Minibinder mutants against coactosin-like protein

The target is coactosin-like protein: MATKIDKEACRTAYNLVRDDSSAVIWVTFKYDGSTIVPGEQGAEYQDFIQQCTDDVRLFAFVRFTTGDAMSKRSKFALITWIGENVSGLQRAKTGTDKTLVKEVVQNFAKEFVISDRKELEEDFIKNELKKAGGANYDAQTE

The starting minibinder is: PYAYPYSYYIQEILAYTYRYYYNYYYNQIRRRKGGAPPTEAEQEAIERRLARPMDRLARRLKRLFQ

Folding the sequences together gives this model.
Amino acid sequence: MATKIDKEACRTAYNLVRDDSSAVIWVTFKYDGSTIVPGEQGAEYQDFIQQCTDDVRLFAFVRFTTGDAMSKRSKFALITWIGENVSGLQRAKTGTDKTLVKEVVQNFAKEFVISDRKELEEDFIKNELKKAGGANYDAQTE
Amino acid sequence: PYAYPYSYYIQEILAYTYRYYYNYYYNQIRRRKGGAPPTEAEQEAIERRLARPMDRLARRLKRLFQ
């Protein structure tokens, strides 16, 4: 059955995270049958990590604050979480369904595909976002 | 550096392979029906047909990159 997405609801959740004045820093997009809909949202990154269990597949749009005290920046990530117990068919469908999510989630610094909770740790993600953002030194030294 | 680059590539291979064969069977049905799209039941049948091969591929890829 072809996957669908509730574009209006998912766009609303996406815009909430993009809004710098909002306390919400993450939203999830989950499967409700064959339709991708908004899931949970929150202001604490650890509450998002608790959603990522071995039998779950989901997408998340997350705001991270990076940089030093005088030049703080918000960087956004699209995270695809695919738990270890998710079947090969479901893994493949999740990969193709990213296209639907990206019709709604259009601006982010980097996407991640994660199955290991260690890779969800906040400091790890922030470090990867610095590298992917074309930090001046990576672009200049390469 | 990204700690597990192979998990990203495994996902890309799975997604590409599924999309390729799903579209192959989808279009085969359309041609037989004179251009009419497959029904929900026909689409589910494509997925059922692909479930076991995709599970095998996922296991093979995981073994290759361990």

All the structures and binding outcomes here are computer predictions, not measurements.

The verdict on Q11T is greatly improved predicted binding. Q11, in the binder's first helix, lies against target I82 and V113 and hydrogen bonds to the backbone of target R91. Threonine keeps only the V113 contact, so the contacts alone don't explain the gain, though a shorter side chain may let the helix settle more comfortably. Q11T is carried forward.

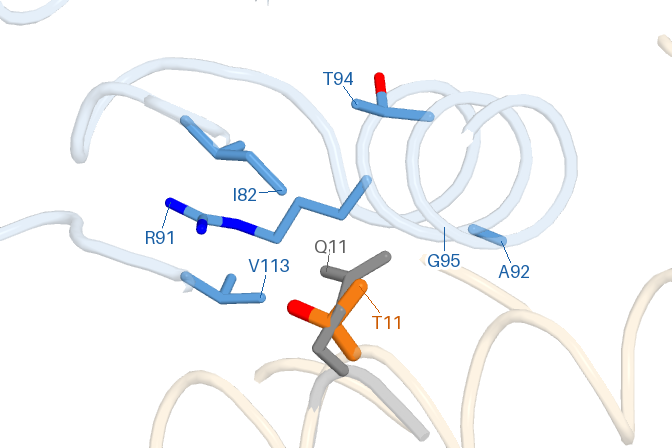
Q11T beside target I82, R91 and V113, with the old side chain gray, the new one orange and target residues blue. Each close-up shows one of several predicted models, with close polar atoms joined by dashes; the text follows the consensus of the predictions, so the two can differ.

Should E12Y/E47I be added, recognition of the target is expected to deteriorate. Binder E12 loses its salt bridge to target K98, and tyrosine finds no stable partner. In the second helix, I47 touches target M1 and L89 but gives up glutamate's salt bridge to K93 and hydrogen bond to the M1 backbone. Either lost charge pair could be responsible.

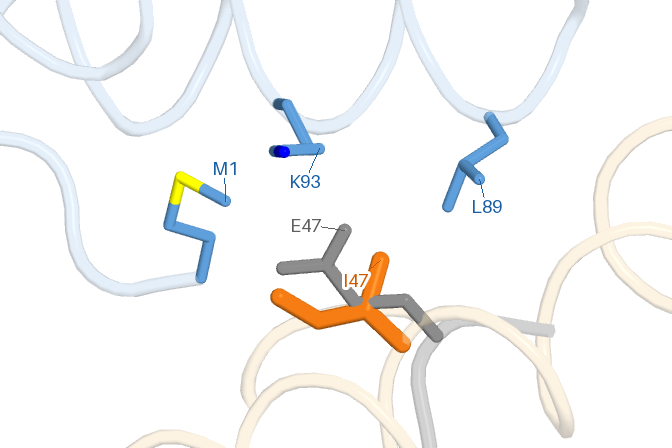
E47I with target M1, L89 and K93.

Compared with the best design so far, the L14V/A15L mutant is predicted to bind far worse. Binder L14 normally rests on target R91 and A92, and binder A15 on target G95. The mutant has no reliable bound structure to inspect, but leucine may be too big for the space alanine occupies.

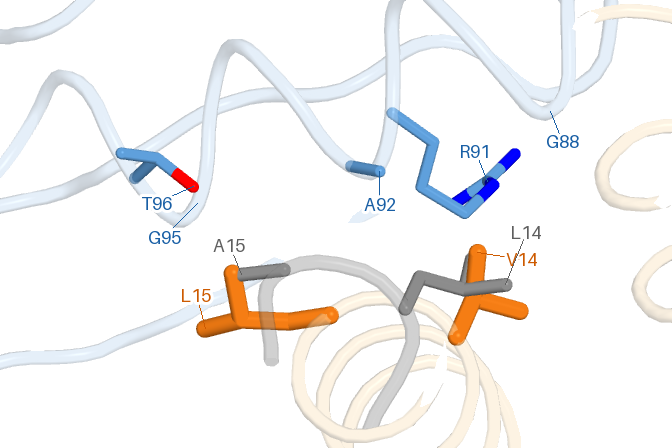
L14V/A15L with target R91, A92 and G95.

As a result of E40L/E47K, predicted affinity drops sharply. Binder position 40, in the second helix, loses contact with target M1. At 47, the hydrogen bond to the M1 backbone goes, and a positive charge now sits beside target K93, its former salt bridge partner. Repulsion is a plausible cause, although E40L may contribute.

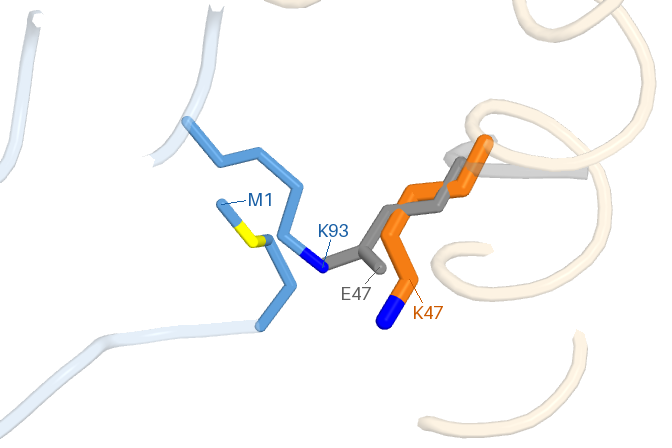
E47K with target M1 and K93.

For A15I/A51R, the computed verdict is much weaker binding. I15 reaches target A92 as well as G95, while R51, in the second helix, leans on target L89, which alanine only grazes. A hydrogen bond from binder Y8 to target E111 disappears. The added bulk could be holding the helices off the target, but this pair can't tell us which mutation matters.

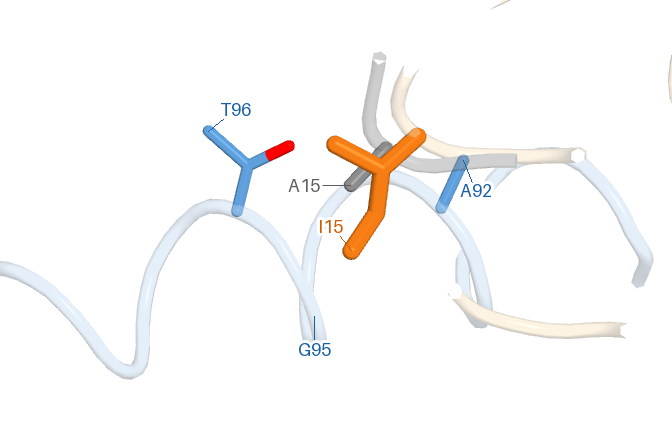
A15I with target A92, G95 and T96.

If you make Q43E, predicted recognition stays about the same. In the best design so far, this second-helix glutamine only brushes target M1 and A2, and glutamate does likewise. The new charge seems to have little to act on, and Q43 stays.

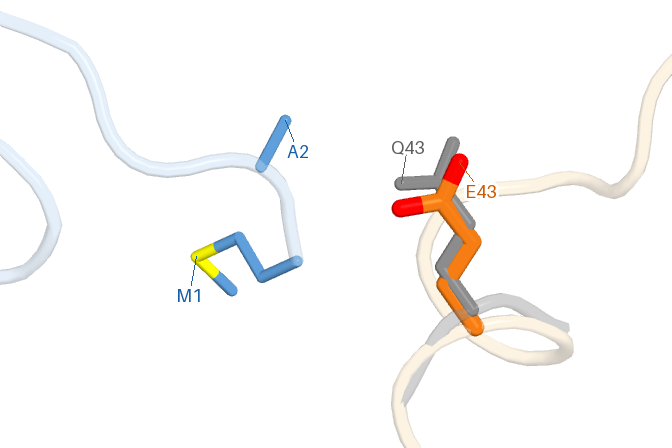
Q43E with target M1 and A2.

Set against the best design so far, T11V is judged roughly equivalent in modelled binding. Valine keeps the contact with target V113 and adds I82 and R91. It has threonine's branched shape with a methyl replacing the hydroxyl, which suggests that size and shape matter more here than polarity. T11 is retained.

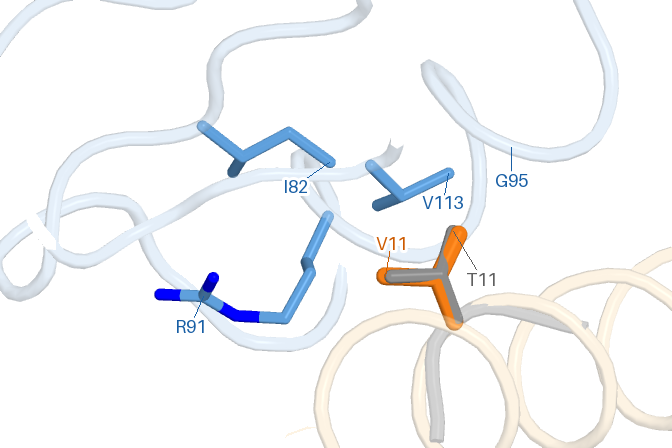
T11V with target I82, R91 and V113.

With L14E/E47Y, computed affinity falls a long way. E14 trades leucine's packing against target R91 and A92 for a salt bridge to R91. Y47 still hydrogen bonds to the target M1 backbone but cannot form the K93 salt bridge. Binder Y8 and D55 also lose hydrogen bonds, to target E111 and the L89 backbone respectively. The new charge pair apparently can't cover these losses.

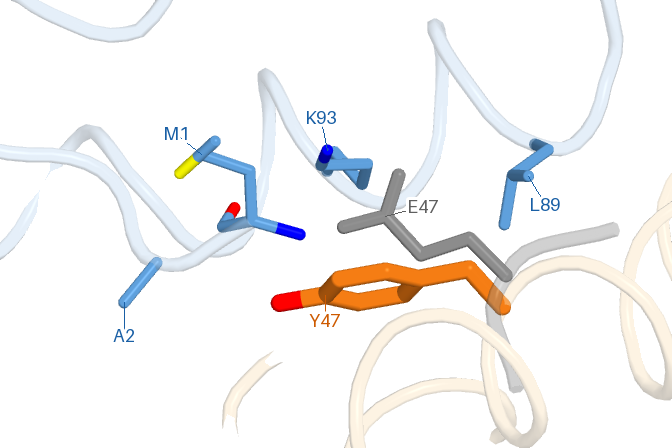
E47Y with target M1, A2, L89 and K93.

The verdict on K62Q is essentially unchanged predicted binding. K62, late in the binder's second helix, forms a salt bridge with target E84, whereas glutamine just skims target R91. That bridge seems dispensable, as charge pairs competing with water often are. The mutation is not kept.

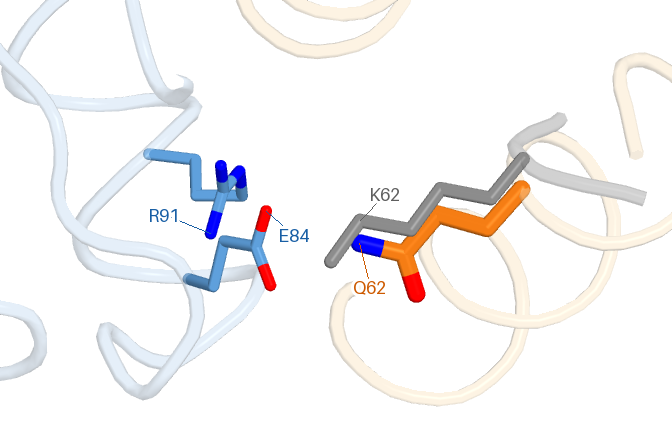
K62Q with target E84 and R91.

Should A15I be made alone, recognition is predicted to deteriorate severely. Isoleucine again touches target A92 and G95, and binder P5 and T11 pick up target E119 and R91. However, binder Y8 loses its hydrogen bond to target E111, and binder E12 its salt bridge to target K98. G95 has no side chain, so a helix can approach closely, and bulk here probably acts as a wedge. A15I could therefore account for the A15I/A51R result by itself.

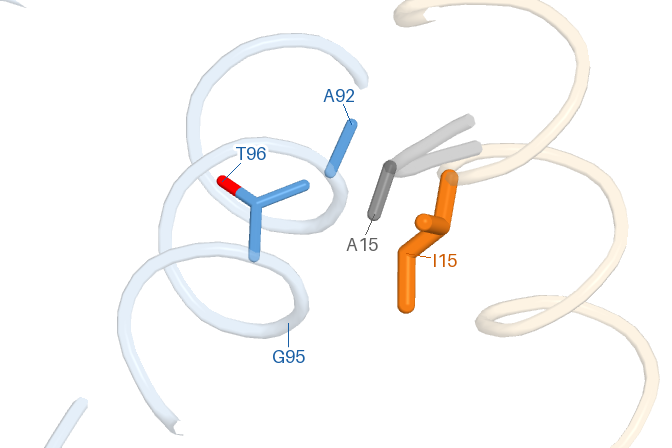
A15I with target G95 and its neighbours A92 and T96.

Next to the best design so far, Y18N/A58S comes out worse in predicted binding. Binder Y18, in the first helix, spreads across target L89, A92 and K93, while asparagine reaches only A92. Position 58, in the second helix, stays at the fringe near target G88. Other contacts slip too, including binder D55's hydrogen bond to the target L89 backbone. Losing the broad aromatic surface is the likelier cause, though it isn't isolated.

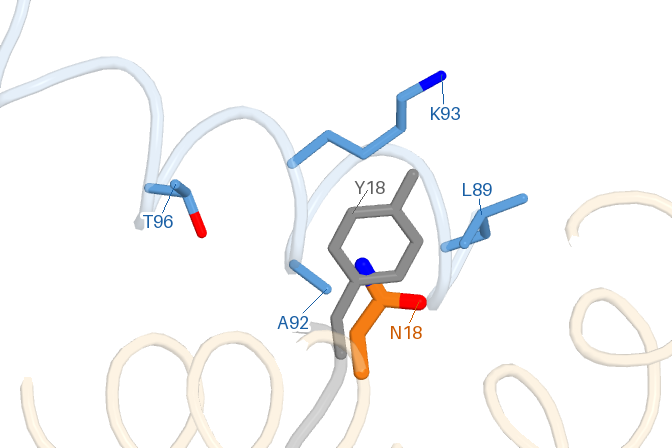
Y18N with target L89, A92 and K93.

As a result of Y22F/E47D, predicted affinity increases. F22, in the first helix, settles against target M1, which tyrosine hardly reaches. D47 keeps the salt bridge to target K93 and the M1 backbone hydrogen bond, and adds packing against M1. Binder Y18 gains its own hydrogen bond to that backbone, while binder Y8 loses the one to target E111. Together the mutations seem to fit the target's N-terminus more snugly, and both are carried forward with Q11T.

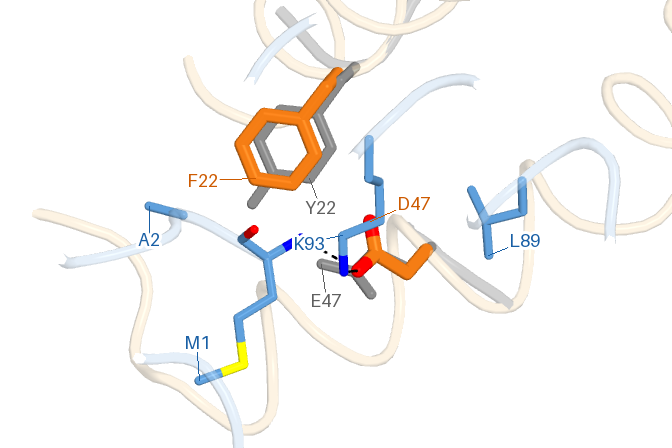
Y22F/E47D with target M1, A2, L89 and K93.

On Y18I/F22S, the modelled verdict is reduced binding. I18 still touches target L89 and A92 but loses K93 and the M1 backbone hydrogen bond, and S22 makes no lasting contact. Binder D47 also stops packing against target M1 and K93. Removing both rings probably opens up the surface that cradles M1.

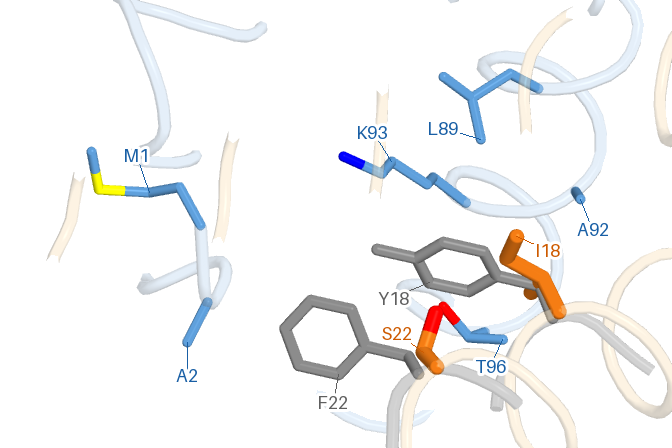
Y18I/F22S with target M1, L89, A92 and K93.

Make Y6R/F22Y, and recognition is expected to continue much as before. Binder position 6, in the first helix, has no stable target contact with either residue. Y22 swaps packing against target M1 for a hydrogen bond to its backbone, while binder Y18 loses that bond. This hints that E47D matters more than Y22F in the earlier gain, though Y6R clouds the comparison. Neither mutation is kept.

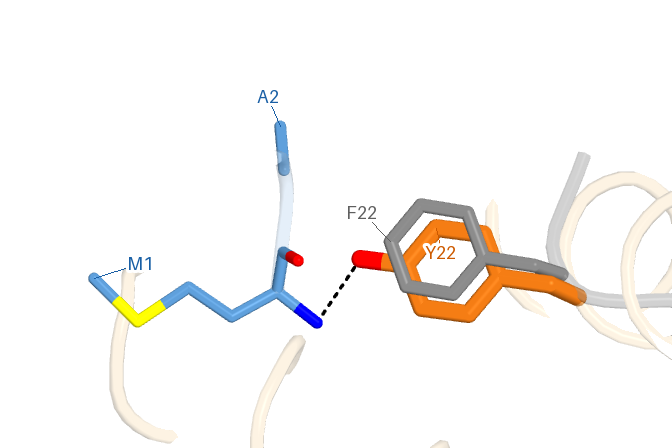
F22Y with target M1 and A2.

Weighed against the best design so far, T11E/Q43F is predicted to bind far worse. E11 adds packing with target I82 and R91, a salt bridge to R91 and a hydrogen bond to S115. F43 loses the hydrogen bond that glutamine now makes to the target A2 backbone, and binder Y18 and D47 lose theirs to target M1. Crowding a charge into position 11 and loosening the hold on the N-terminus could both be costly.

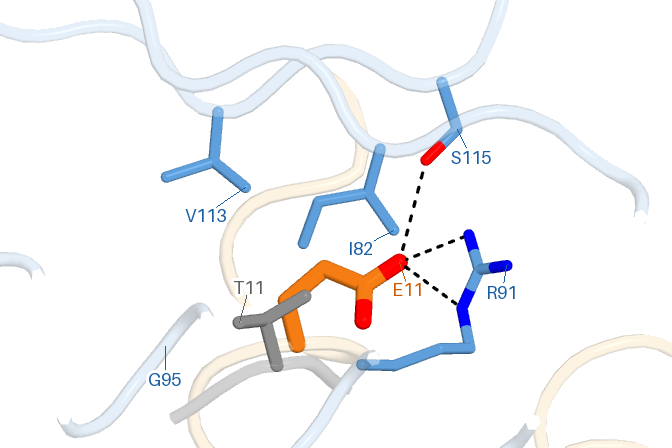
T11E with target I82, R91, V113 and S115.

With T11R, computed affinity decreases steeply. Arginine still touches target V113, but the binder shifts, and its S7 and Y8 both come off V113. Binder E40 gains a salt bridge to target K4, while binder K62 ends up near the similarly charged target R91. The long side chain apparently can't fit without displacing the helix.

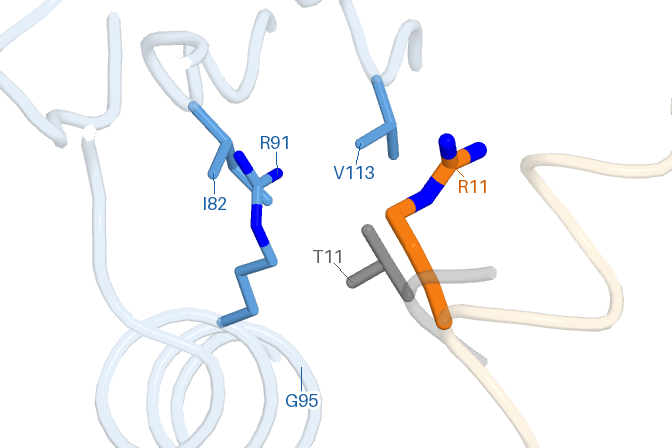
T11R with target I82, R91 and V113.

The verdict on T11W is greatly reduced predicted binding. Where threonine touches only target V113, tryptophan also reaches T80, I82, T94, G95 and K98, and hydrogen bonds to the R91 backbone. Binder S7 loses its contact with V113. All that extra contact may reflect crowding, consistent with glutamine and arginine also faring poorly here.

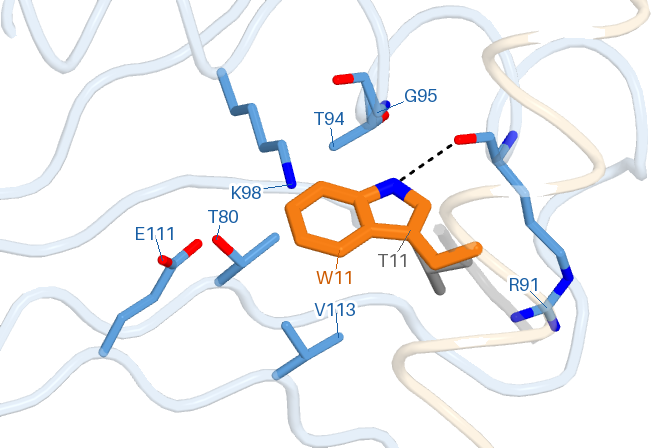
T11W with target T80, R91, T94, G95, K98 and V113.

Should L14V/D47T be made, modelled recognition will worsen. V14 keeps leucine's contacts with target R91 and A92. T47 touches target L89 but loses the K93 salt bridge and its hold on M1, and binder Y18 and Q43 lose their hydrogen bonds to the target's N-terminal backbone. New hydrogen bonds from binder S7 and T11 to target R91 don't appear to compensate. The contacts point toward D47T, though L14V may share the blame.

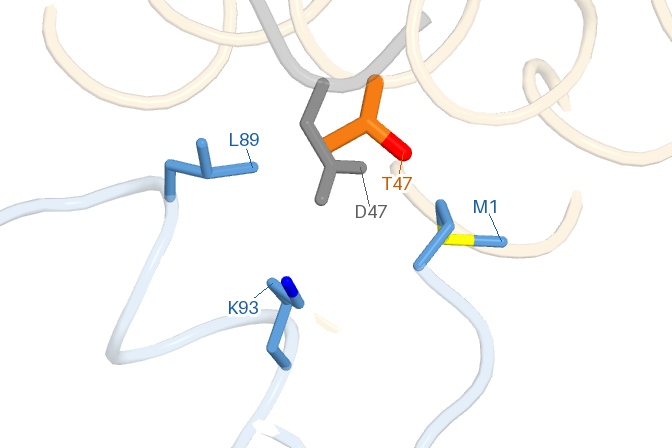
D47T with target M1, L89 and K93.

Against the best design so far, Y4S is judged about equal in predicted binding. Y4, in the binder's opening loop, has no consistent target partner, while S4 makes a backbone hydrogen bond to target E119. A bond from a presumably flexible loop may be worth little, and Y4 stays.

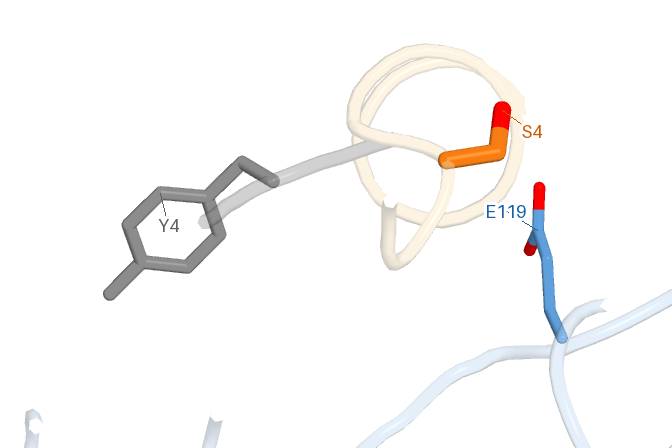
Y4S near target E119, with the old binder laid onto the new pose.

The best design overall is Q11T/Y22F/E47D, predicted to bind far better than the start and with a confidently modelled interface: PYAYPYSYYITEILAYTYRYYFNYYYNQIRRRKGGAPPTEAEQEAIDRRLARPMDRLARRLKRLFQ

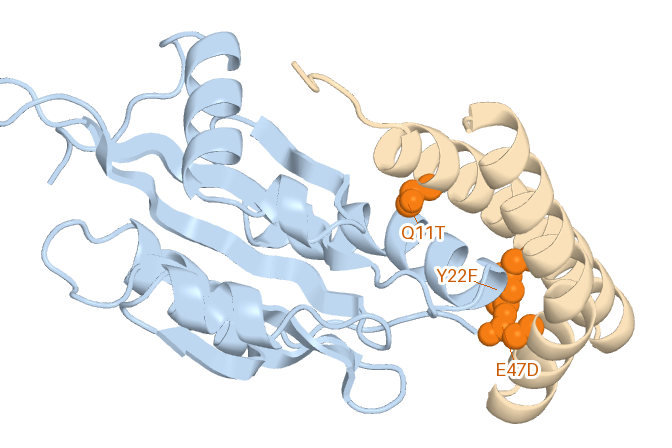
The whole final complex, with the target pale blue, the binder pale orange and the side chains changed by Q11T/Y22F/E47D as orange spheres.

For this target, the predictions favor a first helix with small side chains where it comes closest. Binder position 11, facing target V113, does best with compact, branched threonine or valine, and position 15 with alanine opposite target G95. Around them, the favored design lays L14 against target R91 and A92, spreads aromatic Y18 over target L89, A92 and K93, and pairs E12 with target K98. Either phenylalanine or tyrosine seems to serve at binder position 22.

On the second helix, the predictions favor an acid at position 47, aspartate in the best design, which can pair with target K93 while hydrogen bonding to the M1 backbone. Evidence for binder positions 12, 14, 18, 22 and 47 comes from double mutants, so it is less certain than for 11 and 15. Binder M54 rests on target L89, and binder D55 bonds to the target G88 and L89 backbone, but neither is tested. Binder positions 4, 6 and 62 look tolerant.

The predictions argue against long or bulky residues at binder positions 11 and 15, even when they add contacts. They also disfavor removing the ring at 18 or the acid at 47, and placing a positive charge beside target K93.